# Side-chain changes in a nanobody against a Prevotellaceae acyltransferase

The target is an acyltransferase from Prevotellaceae.

Target sequence: MRLIGIKIGKNAHIGANVTITMNCVLLTHYLTPHKDGNLTYDTGKLTIGNDVFIGANSVIATPVTIGDNVVIAAGSVVTRNIPSNCLVGGVPARVLRNFVVDK

Starting nanobody (VHH), numbered sequentially: QVQLVETGGGLVQPGGSLKLSCAASGSTSFIFKMGWYRQAPGKQRELVATMYDTGRIISEDSVKGRFTISRDNAKNTVYLQMNSLKPEDTAVYYCNAIMTGSDAGEYWGQGTQVTVSS

In silico complex, binder last:
Amino acid sequence: MRLIGIKIGKNAHIGANVTITMNCVLLTHYLTPHKDGNLTYDTGKLTIGNDVFIGANSVIATPVTIGDNVVIAAGSVVTRNIPSNCLVGGVPARVLRNFVVDK
Amino acid sequence: QVQLVETGGGLVQPGGSLKLSCAASGSTSFIFKMGWYRQAPGKQRELVATMYDTGRIISEDSVKGRFTISRDNAKNTVYLQMNSLKPEDTAVYYCNAIMTGSDAGEYWGQGTQVTVSS
């Protein structure tokens, strides 16, 4: 439900009831080095489902898919897709606990 | 140590009312989601009603209009007002909470029996 205080481009989808707390960084892009020494600025799709809480000082370090009913612990660095109904945390973030599924 | 303590269960006649309460203690962590599940003998545990910190409510269709969930965030307490009770509402009712912060995780109460019988 909380509106996102950061600008989200056309490559991001965020569901209902998503809380992004202080000092979070959500990336929809990344730098790609090439053999000729050049860098390109690439984009991917960031998808966040419904009922997600992102703890303070967390980084979504690459475009990922985050499911529904997810808690991301404060200070986490997310580098991989996160399934629904879980608590994740750490650097890199890992599933710490699976919740009981609603329904 | 986080504890969820349920009160308010008991025996009631069909058509009656009960109010369940569940208080979370032993933590100052933020409660993201708090609500009620129930399990009748021989059946799977099912959601009754739950409320996110934002006030968003999810409830099972069979209890809509009869059961009302509410929260008092200052007391870390969730309530379930159950009206127009039916024999099929007979179950153990479990409090559930999802917390964030230092006590991040999912927590369950011990359950309180609700029996609706003549």

Every structure and binding effect described here is a computational prediction, not a measurement.

## CDR3 and the other binding loops

In the first step, predicted binding by the A104V variant resembles that of the starting nanobody, which remains the working design. In CDR3, valine rests against target Leu87 just as alanine does. Nearby, binder Glu106 gains a salt bridge to target Arg97 but gives up its packing and backbone hydrogen bond with Val100, while binder Thr100 leaves target Val71. These shifts may roughly cancel.

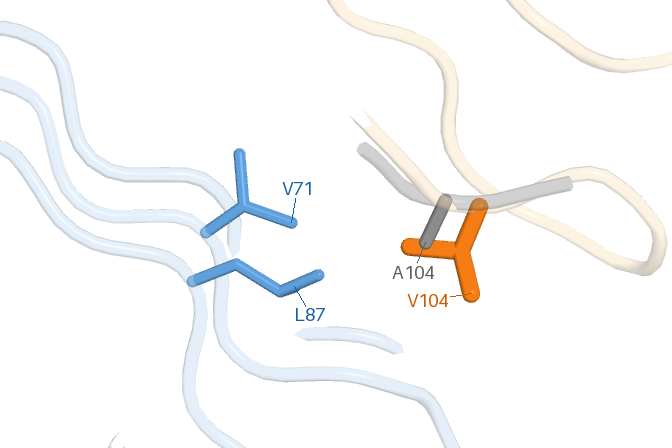
A104V beside target Val71 and Leu87, with the old side chain gray, the new one orange and target residues blue. Throughout, dashed lines are the polar contacts of just the one model drawn; the text goes by what most predictions agree on, which may be fewer bonds.

When it comes to I98M with A104F, predicted binding gets much worse. The original CDR3 residues, Ile98 and Ala104, lie against target Phe99 and Leu87 respectively, whereas the variant cannot be placed reliably. A more flexible methionine or a bulky ring may fit these hydrophobic contacts poorly, but the two effects cannot be separated.

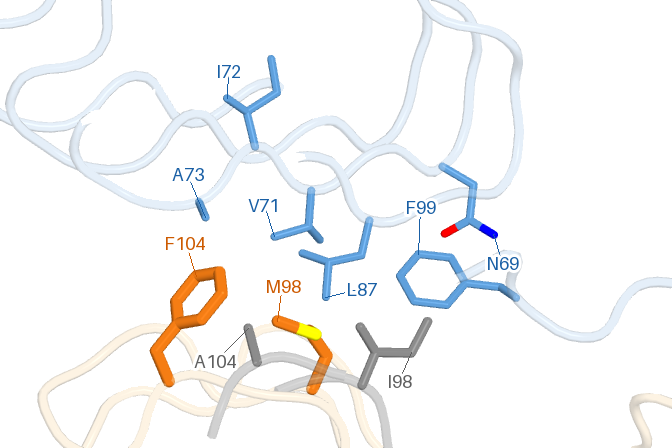
I98M and A104F with target Asn69, Val71, Ile72, Ala73, Leu87 and Phe99.

Pairing I58L with E106R is predicted to render the binder far less potent. Ile58 in CDR2 only grazes target Asp102, while Glu106 in CDR3 contacts target Phe99 and Val100 and hydrogen-bonds to the Val100 backbone. No dependable binding mode emerges for the variant. Arginine reverses the charge and cannot replace glutamate as a hydrogen-bond acceptor, which makes it the likelier cause.

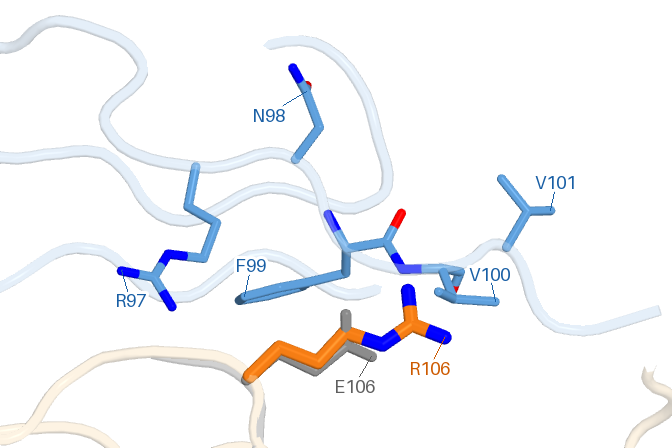
E106R, overlaid on the working design's pose, with target Arg97, Asn98, Phe99, Val100 and Val101.

Computed binding by the F32I variant trails that of the working design by a wide margin. Phe32 in CDR1 sits against target Asp51, Val52, Phe53 and Val71, and with isoleucine the binder's position becomes uncertain. A smaller, branched side chain probably cannot cover this largely hydrophobic strand surface as a flat ring does.

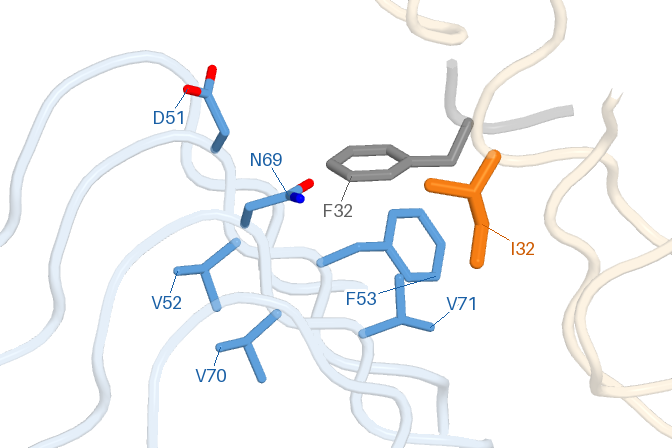
F32I among target Asp51, Val52, Phe53, Asn69, Val70 and Val71.

With A104P, predicted binding stays about where it was, and the working design keeps alanine. Proline preserves the CDR3 contact with target Leu87. Taken with the valine result, this suggests that several compact, nonpolar side chains serve equally well here.

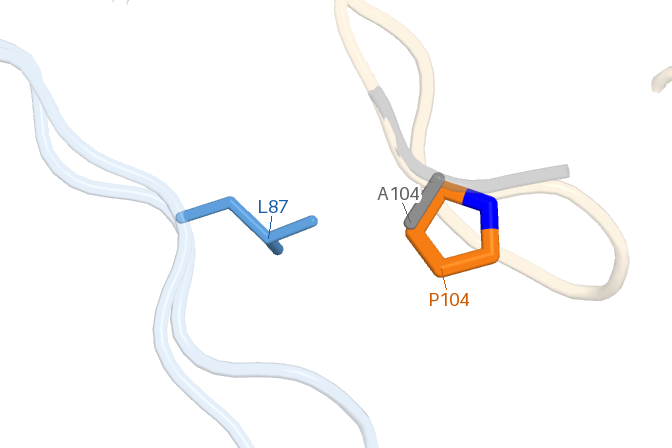
A104P next to target Leu87.

## CDR1 and CDR2 at the target's polar residues

R56K renders the binder less potent in the prediction. Arg56 in CDR2 lies along target Asn17 and Asp51 and forms a salt bridge with the latter, while the lysine variant has no well-defined placement. Since lysine keeps the positive charge, the flat shape or hydrogen-bonding geometry of arginine may matter more than charge alone.

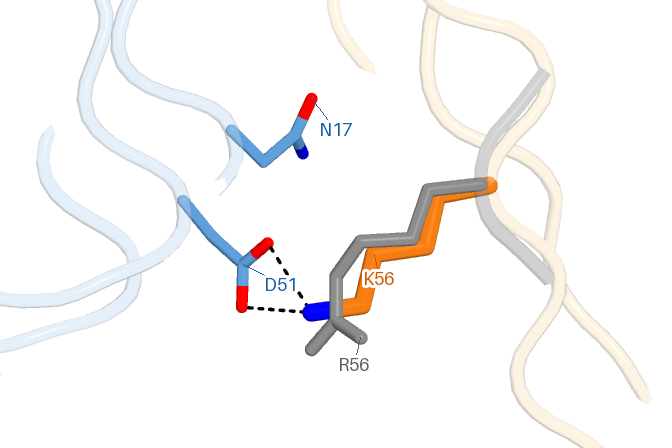
R56K beside target Asn17 and Asp51.

Modelled binding by the K33Y variant falls far behind that of the working design. Lys33 in CDR1 forms a salt bridge with Asp102, near the end of the target chain. The variant's contacts cannot be read with confidence, but a neutral tyrosine cannot supply that charge pairing, which plausibly explains the loss.

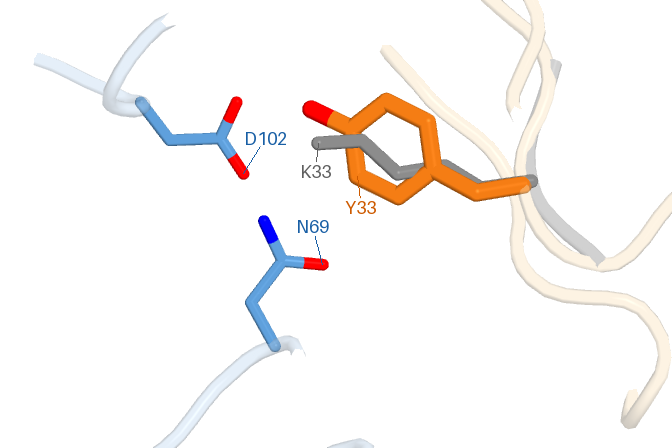
K33Y, superimposed on the working design's pose, with target Asn69 and Asp102.

For Y52L with I98L, expected binding gets much worse. Tyr52 in CDR2 leans on target Asp51 and hydrogen-bonds to Asn69, and binder Ile98 meets target Phe99. The double mutant yields no trustworthy complex. Losing both ring and hydroxyl at position 52 is the larger chemical change, although altered branching at 98 may contribute.

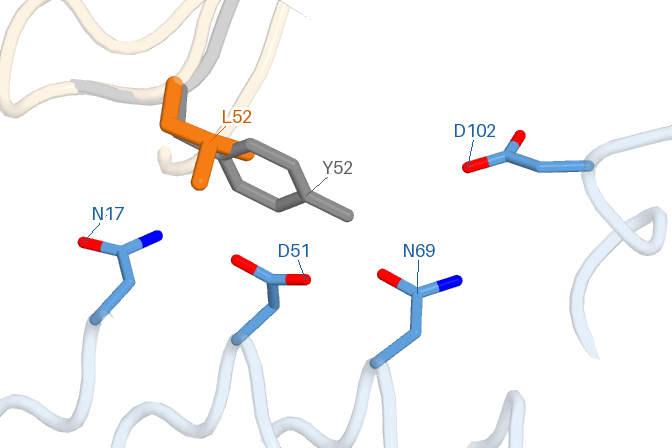
Y52L, laid onto the working design's pose, with target Asn17, Asp51, Asn69 and Asp102.

K33R is predicted to make the binder more potent, and it enters the working design. Arginine keeps the salt bridge that lysine makes from CDR1 to target Asp102. No new contact accounts for the gain, though the longer reach and broad guanidinium group of arginine may engage the carboxylate more favorably.

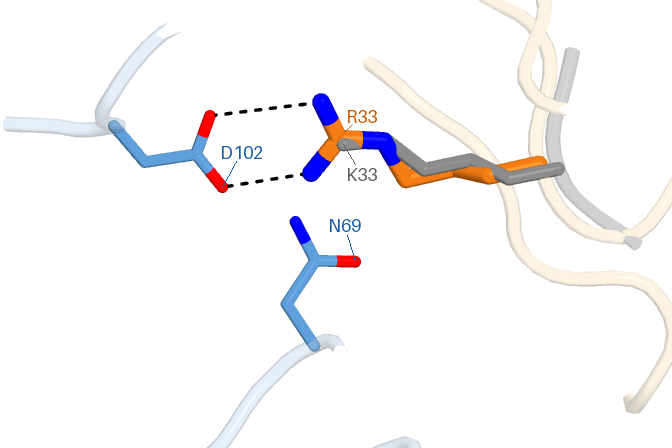
K33R beside target Asn69 and Asp102.

Predicted binding by the Y52H variant lags far behind that of the new working design. Binder Tyr52 contacts target Asp51 and Asn69, but with histidine the nanobody finds no clear orientation. Although aromatic and able to hydrogen-bond, histidine is shorter and may not reach the site that the tyrosine hydroxyl occupies.

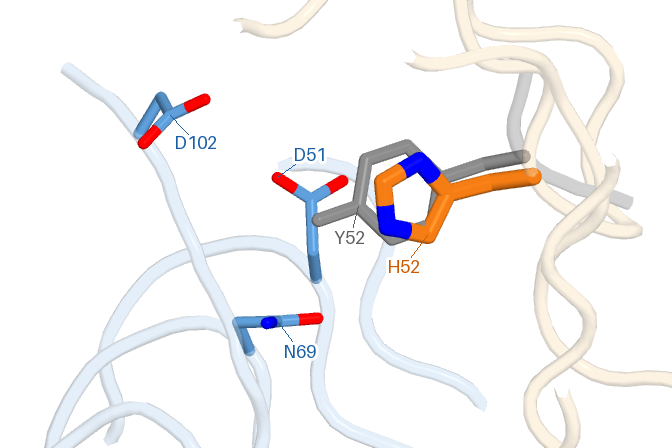
Y52H with target Asp51, Asn69 and Asp102.

When R33H is combined with T54N, computed binding drops sharply. The mutations replace binder Arg33, which pairs with target Asp102, and binder Thr54, which touches and hydrogen-bonds to target Asn17. The resulting interface is uncertain. A short, mostly neutral histidine is probably a poor partner for the aspartate, but this step isolates neither mutation.

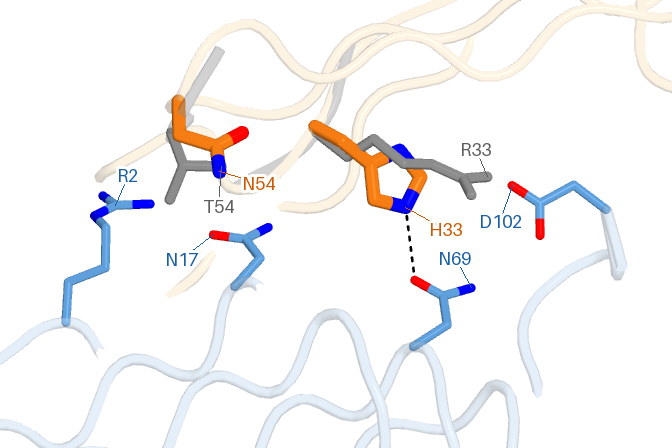
R33H and T54N with target Arg2, Asn17, Asn69 and Asp102.

R33H together with D53N leaves the binder far less potent in the prediction. Asp53 in CDR2 only brushes target Thr19, whereas binder Arg33 holds the salt bridge to target Asp102. Again the complex is poorly defined. Histidine at 33 is common to both pairs, which points toward it as the cause without proving so.

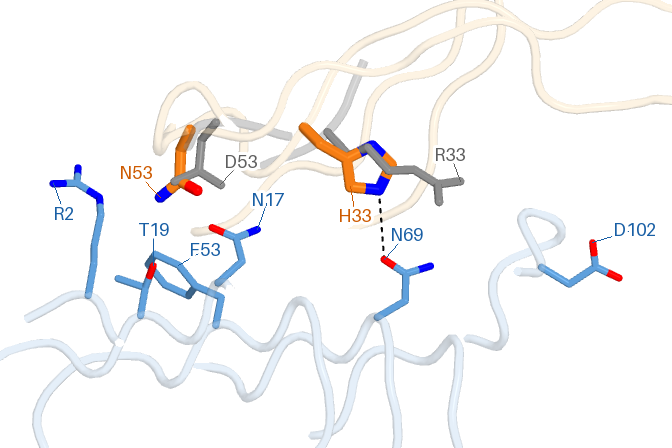
R33H and D53N with target Arg2, Asn17, Thr19, Phe53, Asn69 and Asp102.

## The target's C-terminal segment and the surface facing CDR2

Expected binding by the E106F variant trails far behind that of the working design. Binder Glu106 lies against target Phe99 and Val100, and the variant has no credible placement. Phenylalanine might seem suited to such hydrophobic neighbors, but it cannot make glutamate's hydrogen bond to the Val100 backbone, which may be the more important interaction.

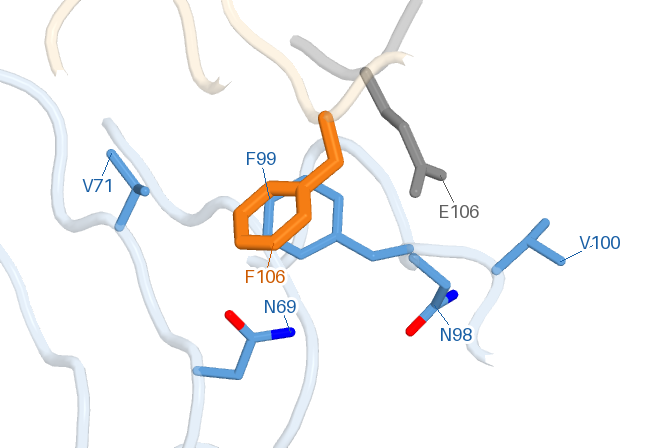
E106F with target Asn69, Val71, Asn98, Phe99 and Val100.

As for Y52F, predicted binding gets much worse. The mutation removes only the hydroxyl of binder Tyr52, leaving the ring that meets target Asp51, yet the nanobody can no longer be positioned with confidence. This is the clearest sign that the hydrogen bond to target Asn69 matters, and it fits the leucine and histidine results.

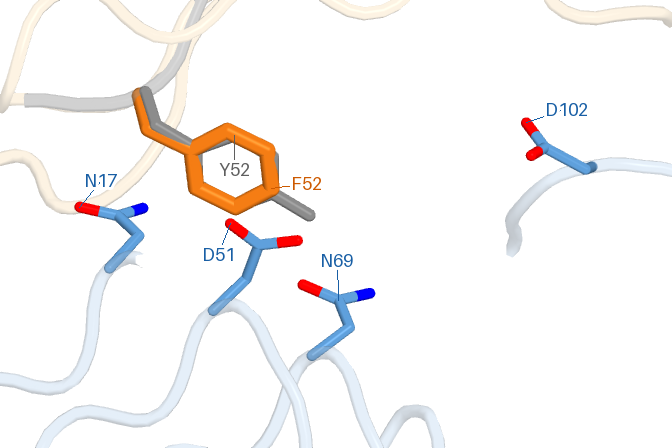
Y52F with target Asn17, Asp51, Asn69 and Asp102.

R56H is computed to render the binder more potent and is carried forward alongside K33R. Histidine still sits against target Asn17 and Asp51, with a hydrogen bond to Asp51 replacing the salt bridge. Target Asn69 gains a hydrogen bond from binder Arg33 and packing from binder Tyr52, while binder Thr54 loses its hydrogen bond to target Asn17. Histidine shares with arginine a flat polar group that lysine lacks, and its smaller size may let its neighbors settle around Asn69.

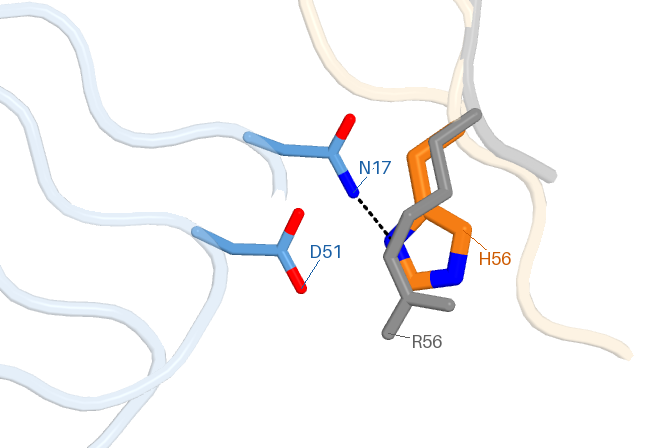
R56H beside target Asn17 and Asp51.

Predicted binding by the variant carrying D53N and I58L surpasses that of the working design, and both CDR2 mutations are kept. Asn53 turns a marginal contact with target Thr19 into a hydrogen bond. Leu58 just reaches target Asp102, whereas Ile58 by now has no consistent target contact. The new hydrogen bond is a plausible source of the gain, though neither mutation is tested alone. Their success together also suggests that E106R and R33H drive the losses in the earlier pairings.

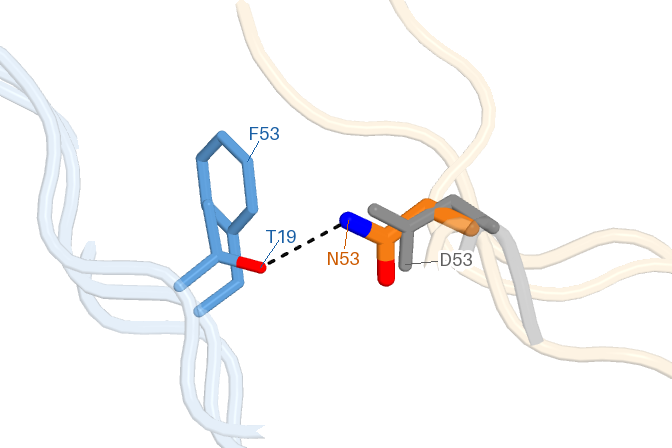
D53N beside target Thr19 and Phe53.

With T54Q, modelled binding gets worse, so threonine stays. Glutamine keeps the CDR2 contact with target Asn17 and adds a hydrogen bond to target Thr19, but binder Asn53 loses its own bond to that residue. The longer side chain appears to compete with its neighbor for the same partner.

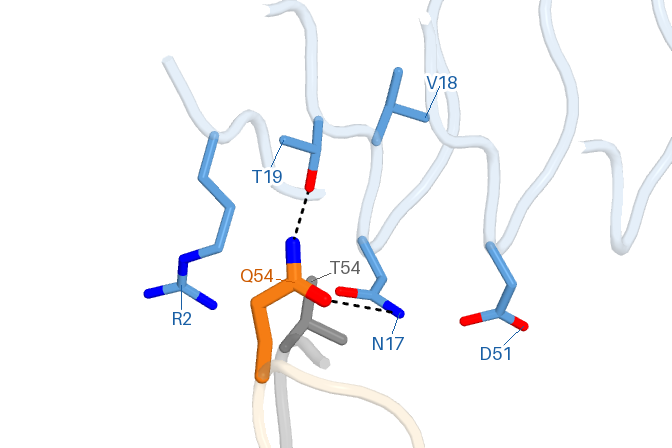
T54Q with target Arg2, Asn17, Val18, Thr19 and Asp51.

F32Y with Y52W is predicted to render the binder far less potent. Binder Phe32 covers the patch around target Phe53 and Val71, and binder Tyr52 engages target Asp51 and Asn69. No convincing arrangement is found for the variant. An added hydroxyl may be unwelcome on that patch, and tryptophan is bulkier than tyrosine and lacks its hydroxyl, so either mutation could be responsible.

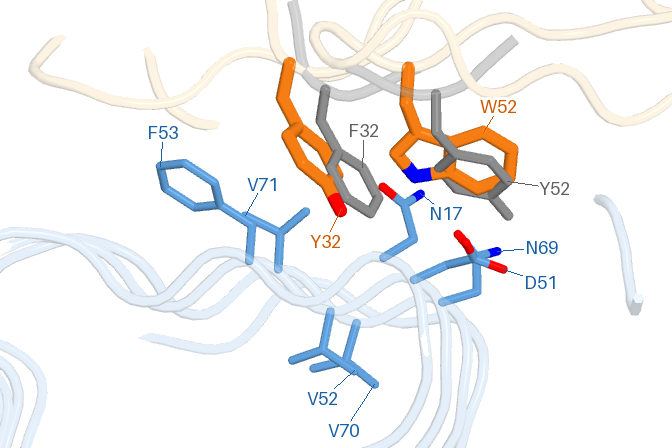
F32Y and Y52W with target Asn17, Asp51, Val52, Phe53, Asn69, Val70 and Val71.

Computed binding by the E106V variant falls far short of that of the working design. The contacts of binder Glu106 with target Phe99 and Val100 give way to an unresolved interface. Like the arginine and phenylalanine side chains, valine's cannot accept a hydrogen bond from the target backbone, which offers one explanation for all three results.

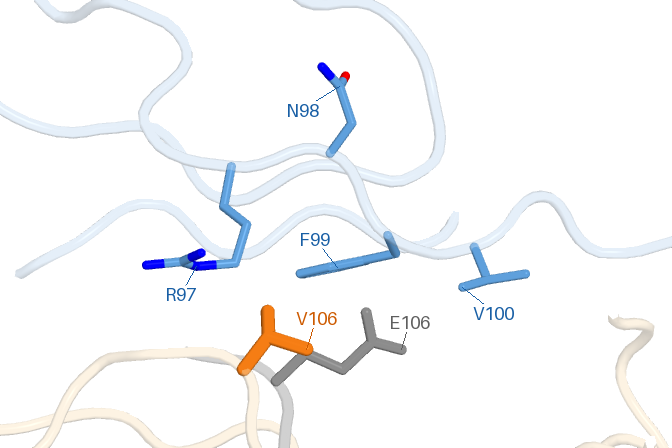
E106V with target Arg97, Asn98, Phe99 and Val100.

## The whole interface

The best design carries K33R, D53N, R56H and I58L. It is predicted to bind far better than the starting nanobody, and its interface is modelled with moderate confidence.

Final sequence: QVQLVETGGGLVQPGGSLKLSCAASGSTSFIFRMGWYRQAPGKQRELVATMYNTGHILSEDSVKGRFTISRDNAKNTVYLQMNSLKPEDTAVYYCNAIMTGSDAGEYWGQGTQVTVSS

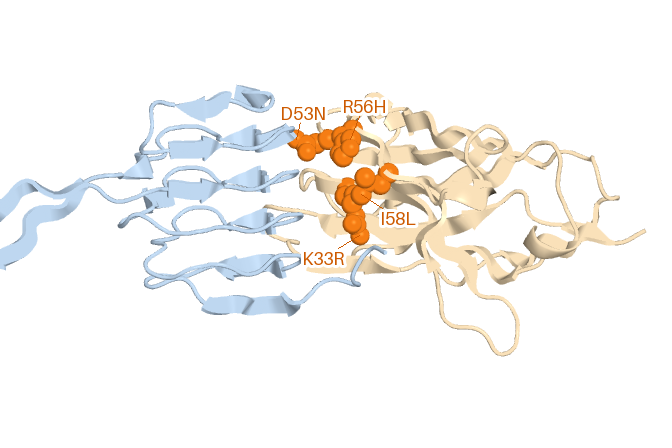
The final complex, with the target pale blue, the binder pale orange and side chains that differ from the start as orange spheres.

Against this target, the predictions favor hydrophobic packing bordered by precisely placed polar groups. Binder Phe32, supported by Phe30 and Thr100, covers the patch at target Phe53 and Val71. Binder Ile98 meets target Phe99, and framework residues Tyr37, Leu47 and Trp108 line the stretch holding target Val100 and Asp102. Binder position 104 accepts alanine, valine or proline against target Leu87.

Among polar contacts, the predictions favor binder Arg33 for target Asp102, the hydroxyl of binder Tyr52 for target Asn69, and binder Glu106 for the backbone of target Val100. In CDR2 they also prefer a compact, flat histidine at 56 facing target Asp51, a short threonine at 54, and asparagine at 53 for target Thr19, accompanied by leucine at 58. They disfavor trading the ring at 32 for a branched side chain, removing the positive charge at 33, replacing Tyr52 or Glu106, and placing glutamine at 54 or lysine at 56.